# Minibinder mutants against bacterial small ribosomal subunit protein bS20

Target sequence: MANTKSAIKRIKISERNRIRNRVRLGKIKFYTKQFLKFLNENNIEEAKKILPEVISAIDKAAQKGTLHKNTAARKKSKLMKLLNQKLSANLSS

Starting binder: SEKDEIIALFREAKDKYGEGKSISGLDKDDVKVLRSLFSDMKEELEEIAKTEPDPSEIKATIKEIEKVIAIFKKRIVELEAEEKAAAEANQ

Co-folded model of the target and the binder:
């Protein structure tokens, strides 16, 4: 049976983790949207420039336990696939 | 450290989207996501400051974050006004 002091510490640790997770997820969300926007505008140079920042944010979130390793791998794979599809379309033009 | 990581993230984001930087290419949802990100960074720094032996750098950074949040709030109001004007022009 956990005492009141131990329960309060667990709640405090849990709240810090929630805030930290929101920061990490927010970074991923914003930079992913900018990457996709650049791809949709056919601005491949800016998309290539921001992609490492998106990948780094995803990797950091996985390292810190915000994302499961498999989820992080899937997110990165999807981003690379979308870039490759755009590059292939540009080569055909 | 945790504080250094958050301060570095803030400074990176401020260099791209802060005072004196163009955010004209960001839509309303983009600016709202940025505002939420900066608010979350502020909230985490506030929690860290509670246990930091010398929180002066954290408190200074929080004040800088608040200034950038105010810029985003103003931009959201501008974008909402532009949407209203466009909707009225279509009537």
């Amino acid at each position: 049976m956990a005492n009141t002091k131990s329960a309060i510490k667990r709640i405090k640790i849990s709240e810090r983790n929630r805030i930290r997770n929101r920061v990490r997820l927010g970074k991923i969300k914003f930079y992913t949207k900018q990457f996709l926007k650049f791809l949709n505008e056919n601005n491949i140079e800016e998309a290539k420039k921001i992609l490492p920042e998106v990948i780094s944010a995803i990797d950091k979130a996985a390292q810190k336990g915000t994302l499961h390793k498999n989820t992080a791998a899937r997110k990165k794979s999807k981003l690379m696939k979308l870039l490759n599809q755009k590059l292939s379309a540009n080569l055909s033009s | 450290s945790e504080k250094d990581e958050i301060i570095a993230l803030f400074r990176e984001a401020k260099d791209k989207y802060g005072e004196g930087k163009s955010i004209s290419g960001l839509d309303k949802d983009d600016v709202k996501v940025l505002r939420s990100l900066f608010s979350d960074m502020k909230e985490e720094l506030e929690e860290i400051a509670k246990t930091e032996p010398d929180p002066s750098e954290i408190k200074a950074t929080i004040k800088e974050i608040e200034k950038v949040i105010a810029i985003f709030k103003k931009r959201i109001v501008e974008l909402e006004a532009e949407e209203k004007a466009a909707a009225e022009a279509n009537q």

All structures and changes in binding described here are computed predictions, not measurements.

## E43S

E43S on the binder lowers predicted binding relative to the parent, the best design so far and here the starting sequence. E43, on helix 3, lies against target I19 and forms a salt bridge with R22, although it also sits near the target's like-charged E15. Serine would remove that repulsion, but probably gives up more in packing and charge pairing. The mutant cannot be placed reliably on the target and is dropped.

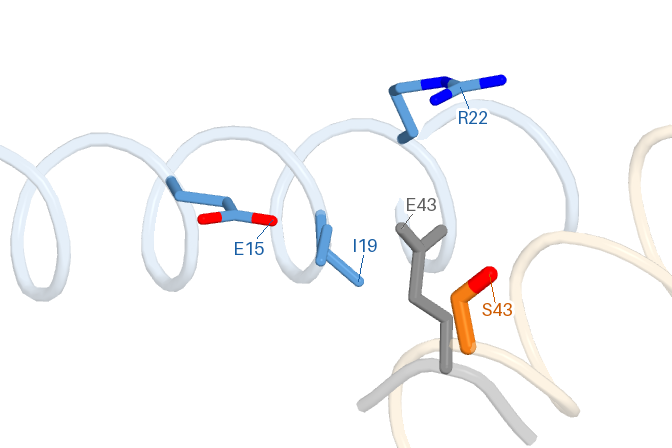
E43S beside target E15, I19 and R22, with the old side chain in gray, the new one in orange and target residues in blue. Only one of the repeated predictions is pictured each time, with dashes for its possible hydrogen bonds; the text counts only contacts that most of the models share.

## D40T

Within the binder, D40T sharply decreases predicted affinity. D40 sits a turn from E43, resting against the same target arginine, R22, and pairing with its charge. Threonine is neutral, and its β-branch suits a helix poorly. Either could matter, but the mutant has no dependable bound structure to inspect. D40 stays.

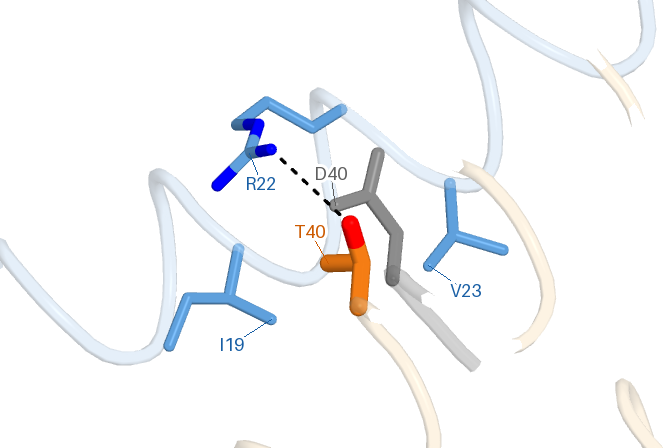
D40T with target I19, R22 and V23.

## D29R

On this prediction, D29R would make binding weaker. D29, on binder helix 3, only grazes target K33, so direct contacts explain little, and the mutant's placement is uncertain. Reversing a negative charge beside a lysine-rich stretch of the target may simply be unfavorable. The parent is kept.

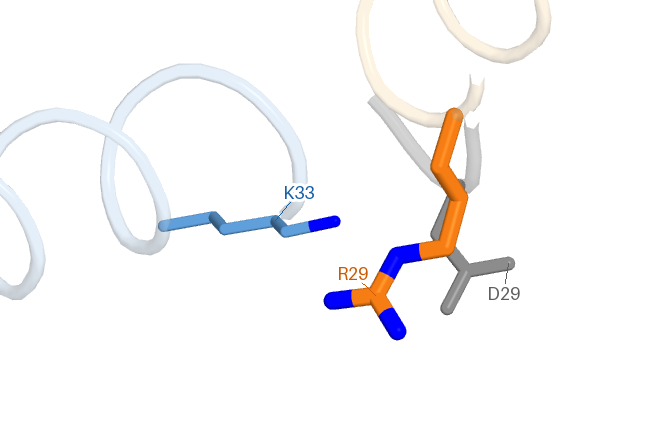
D29R near target K33.

## K16L, Y17F and G25A

If K16L, Y17F and G25A are introduced together, binding is expected to stay about the same. On helix 1, K16 gives up its salt bridge to target E53, and the leucine settles against target K27 and Y31. F17 keeps the tyrosine's contact with target F30 and adds G26 and K27. On helix 2, position 25 loses its backbone hydrogen bond to target K37.

The binder also shifts: its E2 loses the salt bridge to target R20, its E5 gains one to R16, and its L9 moves from target K27 to R20. Gains and losses seem to cancel, and none of these mutations is carried forward.

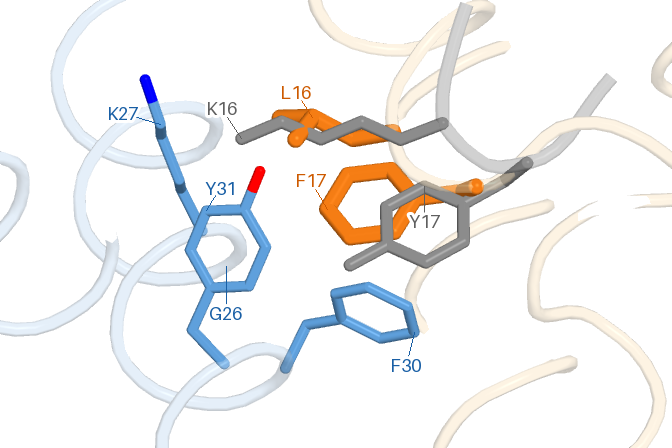
Y17F and K16L with target G26, K27, F30 and Y31, the parent superposed on the mutant's pose.

## I6F, D27Y and E47V

Versus the parent, the I6F, D27Y and E47V mutant is predicted to be a much weaker binder. In the parent, I6 on helix 1 brushes target V23, E47 on helix 3 brushes target R16 and I19, and the loop residue D27 pairs with target K33. The mutant sheds acidic groups facing a basic surface and adds bulk, but it has no trustworthy bound model and the causes cannot be separated. It is set aside.

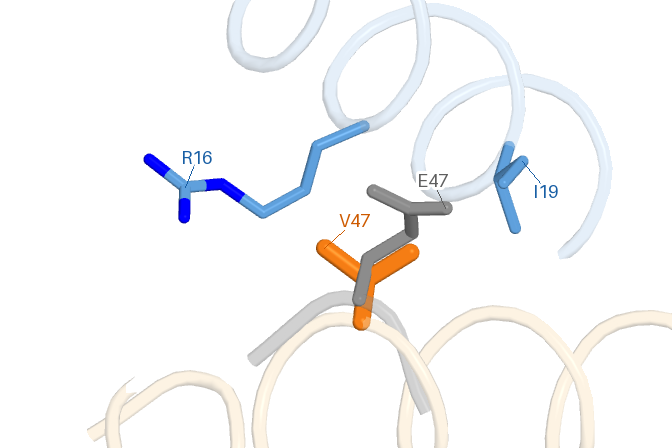
E47V with target R16 and I19.

## L26Y

L26Y on the binder takes computed binding far below the parent's. This loop leucine makes only glancing contact with target F30, Q34 and K37, which does not explain so large an effect. Perhaps a tyrosine ring disturbs the loop leading into helix 3, though the mutant's position is too uncertain to tell. L26 is retained.

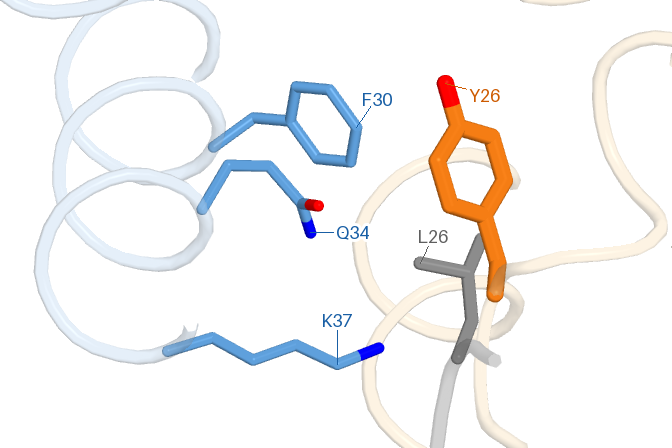
L26Y with target F30, Q34 and K37.

## E44L

Within the binder, the E44L change greatly increases predicted affinity. E44, on helix 3, lies against target I19 and R20 and forms a salt bridge with the arginine. Leucine keeps the packing without the charge. The likely lesson is that this spot, formed by an isoleucine and the aliphatic stem of an arginine, suits a hydrophobic side chain better than a carboxylate.

Elsewhere, binder E2 gains a salt bridge to target R16, while binder G25 loses its backbone hydrogen bond to target K37. The E44L mutant becomes the parent.

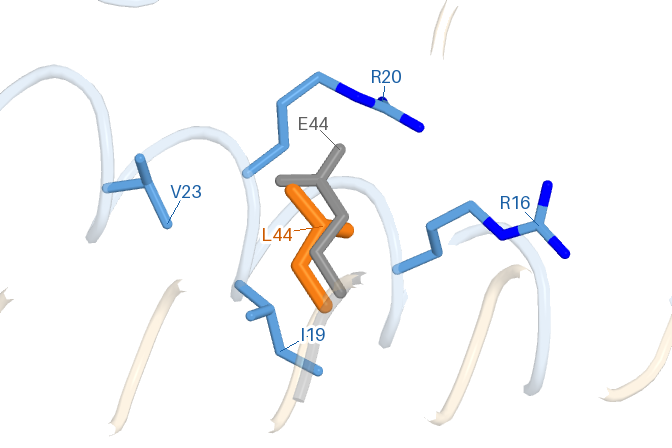
E44L among target R16, I19, R20 and V23.

## E2R

By this calculation, E2R would make binding much weaker. In the new parent, E2 at the start of helix 1 pairs with target R16 and R20. An arginine there would presumably turn attraction into repulsion, and no well-defined complex emerges. E2 stays.

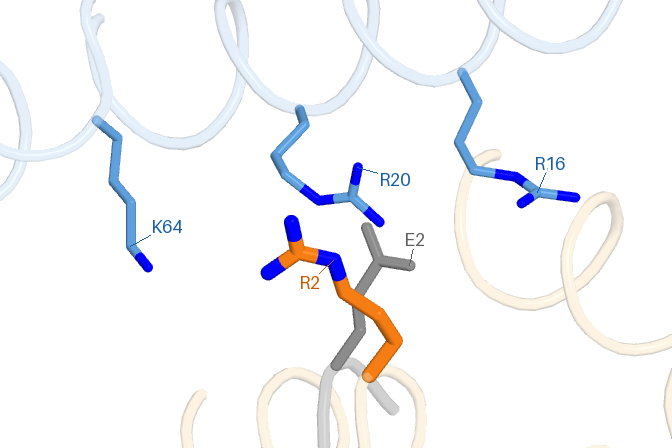
E2R with target R16, R20 and K64.

## L37K

If L37K is introduced, binding is expected to weaken greatly. L37 lies midway along helix 3, covering target V23, G26 and K27. Glycine leaves a shallow hollow on a helix that a leucine can fill well. Lysine would bring a charge into that close-packed patch, next to the target's own K27, which may be why the mutant finds no convincing placement. It is discarded.

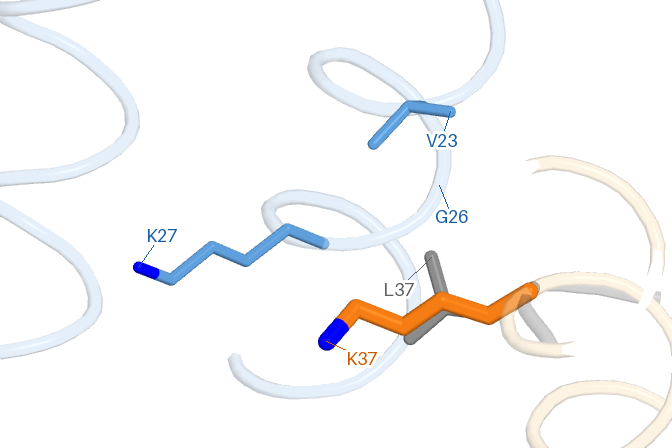
L37K facing target V23, G26 and K27.

## A13F, G25L and D27Q

Versus the parent, the A13F, G25L and D27Q mutant is modelled as the stronger binder. A13, on helix 1, has no consistent contact with the target, whereas phenylalanine reaches target K27, F30 and Y31, an aromatic patch edged by a lysine stem. Position 25 only skims target K37 before and after. Q27 also just skims K37, having lost the aspartate's salt bridges to target K33 and K37.

Among the surrounding changes, binder E12 gains a hydrogen bond to target Y31 and binder L37 loses its packing against target K27. The new ring is a plausible contributor, but this comparison does not isolate it. All three mutations join E44L in the parent.

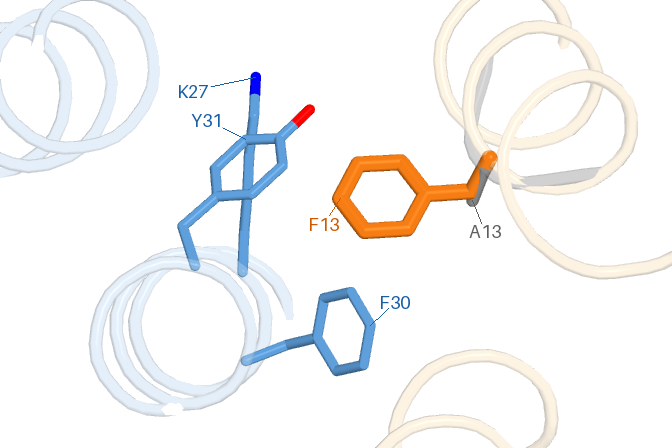
A13F with target K27, F30 and Y31.

## F13I, K16L and I48M

F13I, K16L and I48M on the binder send predicted binding steeply down. In the parent, F13 sits on the target's aromatic patch, K16 hydrogen-bonds to target Y31, and I48 on helix 3 rests against target R16. The mutant docks quite differently, with I13 on target I19, M48 on target F30, and a backbone hydrogen bond between L16 and target K9. Together the mutations apparently undermine the original arrangement, and none is kept.

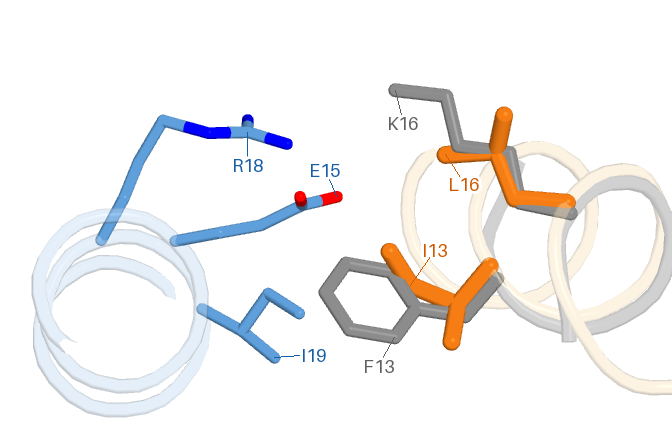
F13I and K16L with target E15, R18 and I19, the parent superposed on the mutant's pose.

## Q27D, L34W and M41V

Within the binder, Q27D, L34W and M41V together greatly decrease computed affinity. Q27D restores the starting loop residue, while the others alter the hydrophobic face of helix 3, where L34 meets target F30 and M41 meets target V23. Tryptophan may be too large and valine too short, but without a reliable complex that remains a guess. The parent stands.

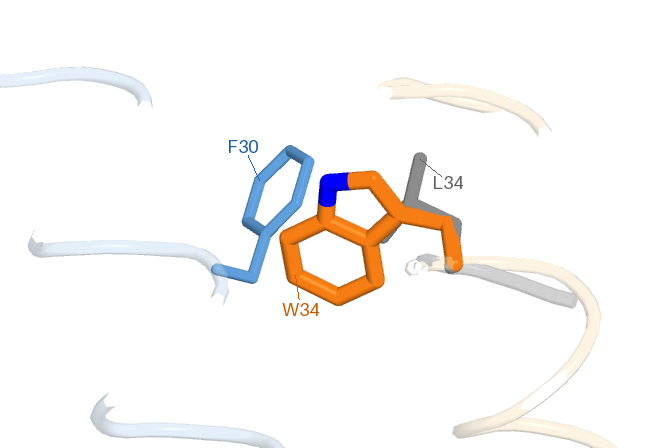
L34W beside target F30, the mutant superposed on the parent's pose.

## F13D

On this prediction, F13D would make binding far weaker. The aspartate looks well accommodated, lying against target K27 and Y31 with a salt bridge to the former and a hydrogen bond to the latter. But the contact with target F30 is gone. Binder E12 also switches from target Y31 to K27, and binder V33 loses its packing on target K29 and K33.

This mutant does isolate position 13. It suggests that burying a ring against the aromatic patch is worth more than polar contacts, which must pay for stripping water from a carboxylate. F13 is kept.

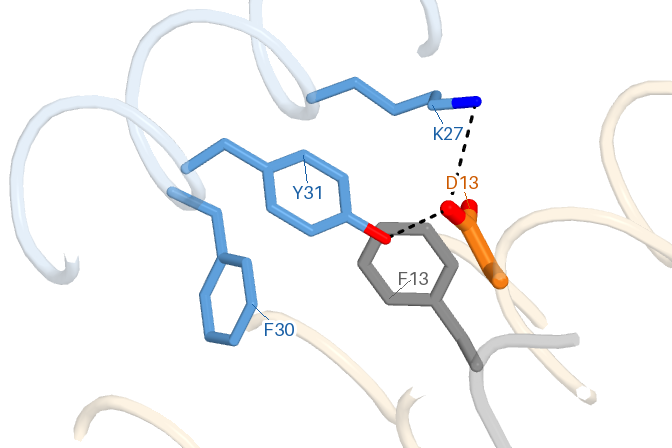
F13D with target K27, F30 and Y31.

## D30H, L34E and E43Y

If D30H, L34E and E43Y are introduced along helix 3, predicted binding falls steeply. D30 forms salt bridges with target K33 and K37 and a hydrogen bond with Q34, whereas histidine holds no lasting contact. E34 abandons the leucine's packing on target F30 and merely brushes K33. Y43 lies against target R16 and I19 but cannot replace the salt bridge to R22. Any of these losses could contribute, and the mutant is dropped.

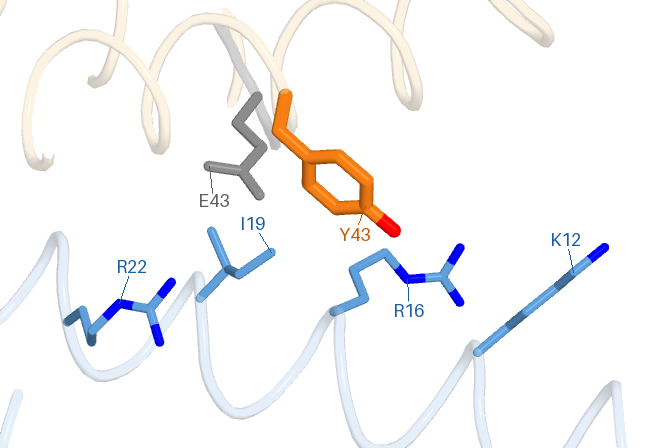
E43Y with target K12, R16, I19 and R22.

## E12M, Y17N and E43M

Versus the parent, the E12M, Y17N and E43M mutant is expected to bind much more weakly. M12 trades a hydrogen bond to target Y31 for packing and removes a negative charge near target E53. N17 hardly reaches target F30, where tyrosine covered F30 and Y31. M43 stays on target I19 but has no charge to offer R22, and binder D30 loses its salt bridge to target K37.

As with serine and tyrosine at position 43, losing the R22 pairing accompanies weaker predicted binding, though the missing ring at 17 may matter as much. The parent is unchanged.

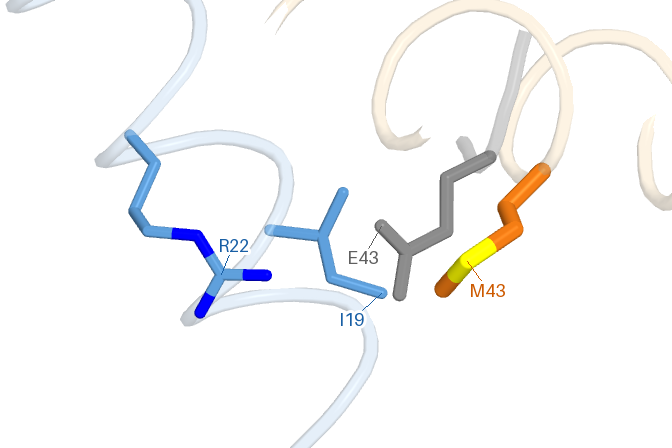
E43M with target I19 and R22.

## E2D, E12R and L34F

E2D, E12R and L34F on the binder leave modelled binding far below the parent's. R12 turns a like-charge approach to target E53 into a salt bridge, and F34 keeps target F30 while adding K33. Against that, the shorter D2 holds target R20 but loses R16, and binder D30 no longer pairs with target K37. Those losses may outweigh the gains, although the contacts do not clearly account for the size of the drop. The mutations are not kept.

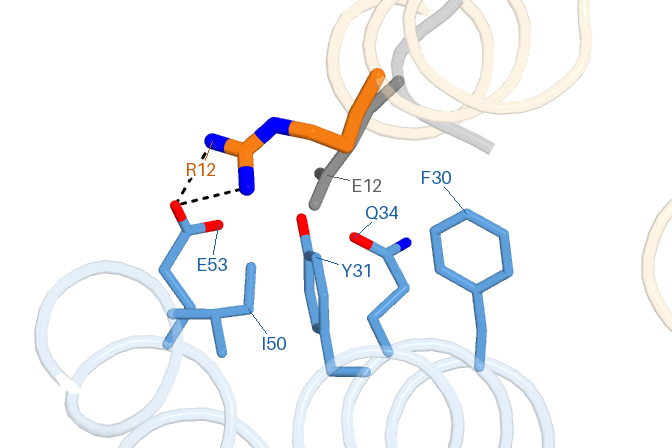
E12R with target F30, Y31, Q34, I50 and E53, the parent superposed on the mutant's pose.

## L25E

Within the binder, L25E leaves predicted affinity essentially unaltered. Leucine and glutamate alike only graze target K37 from helix 2, and the acid forms no salt bridge. Such indifference suggests a peripheral, largely exposed position. The parent keeps L25.

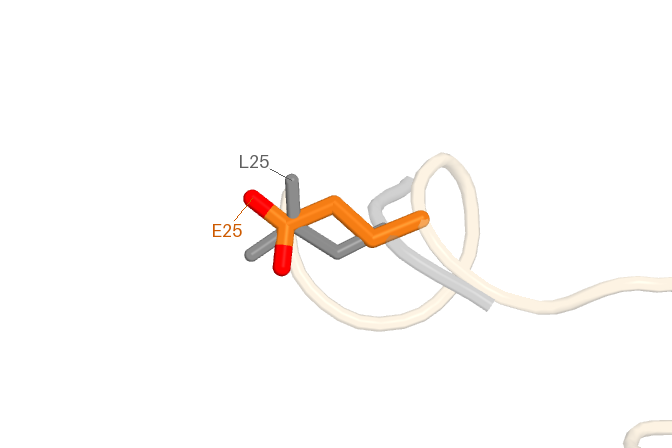
L25E, with no target residue near enough to be drawn.

## Y17F, D30W and E47D

By this calculation, Y17F, D30W and E47D would make binding much weaker. Yet the interface looks well furnished. F17 keeps target F30 and Y31 and adds Q34, W30 spreads across target F30, K33, Q34 and K37, and binder D29 picks up a salt bridge to K33. Position 47 moves from target I19 to R16, making a salt bridge and a backbone hydrogen bond.

What disappears is the polar network around binder D30, along with the salt bridge from binder E2 to target R16. The added packing may be a poor substitute, but no single mutation can be blamed. The parent is retained.

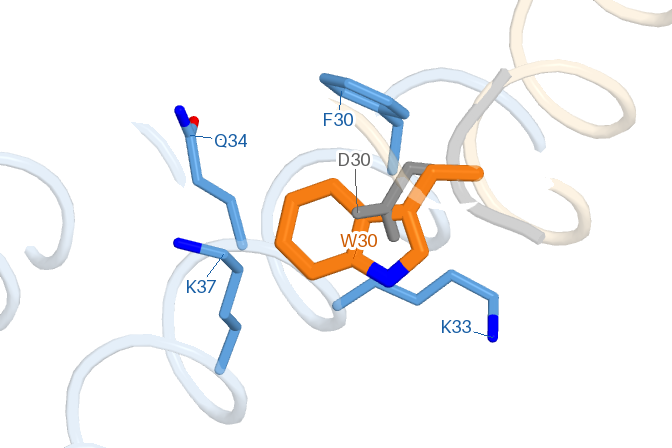
D30W with target F30, K33, Q34 and K37.

## The resulting design and what bS20 asks of a binder

The best design of the series carries A13F, G25L, D27Q and E44L. It is predicted to bind far better than the start, with a confidently modelled interface.

Final binder: SEKDEIIALFREFKDKYGEGKSISLLQKDDVKVLRSLFSDMKELLEEIAKTEPDPSEIKATIKEIEKVIAIFKKRIVELEAEEKAAAEANQ

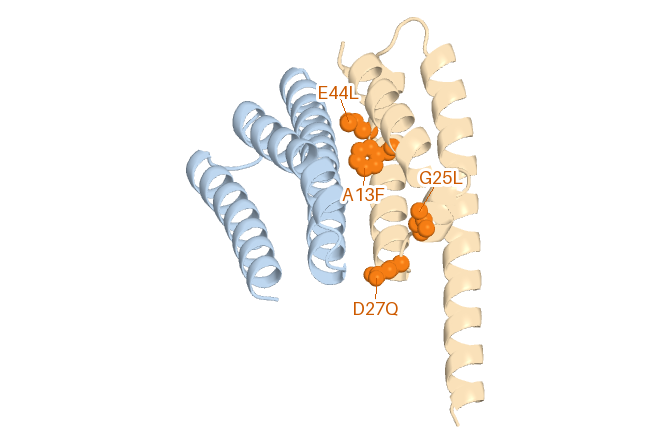
The whole final complex, with the target in pale blue, the binder in pale orange and side chains that differ from the start as orange spheres.

The predictions favor a hydrophobic strip laid along the target from I19 to Y31. The clearest preferences are leucine at binder position 44, against target I19 and R20; leucine at 37, over target V23 and G26; and phenylalanine at 13, against target K27, F30 and Y31. Binder Y17, L34 and M41 fill out the strip, though they are varied only alongside other mutations.

Around that strip, the predictions favor acidic side chains facing the target's basic ones: binder E2 for R16 and R20, binder D40 and E43 for R22, and, on the evidence of combined mutants, binder D30 for K33 and K37. The binder's loop does better with leucine than tyrosine at 26, while position 25 is tolerant.

They disfavor charge within the hydrophobic strip, even where it makes a salt bridge, as binder E44 and D13 do. They also disfavor arginine at binder positions 2 and 29, and neutral replacements for the acids that hold target R22. Extra contacts alone do not ensure better predicted binding: each side chain needs to suit the chemistry of the patch it covers.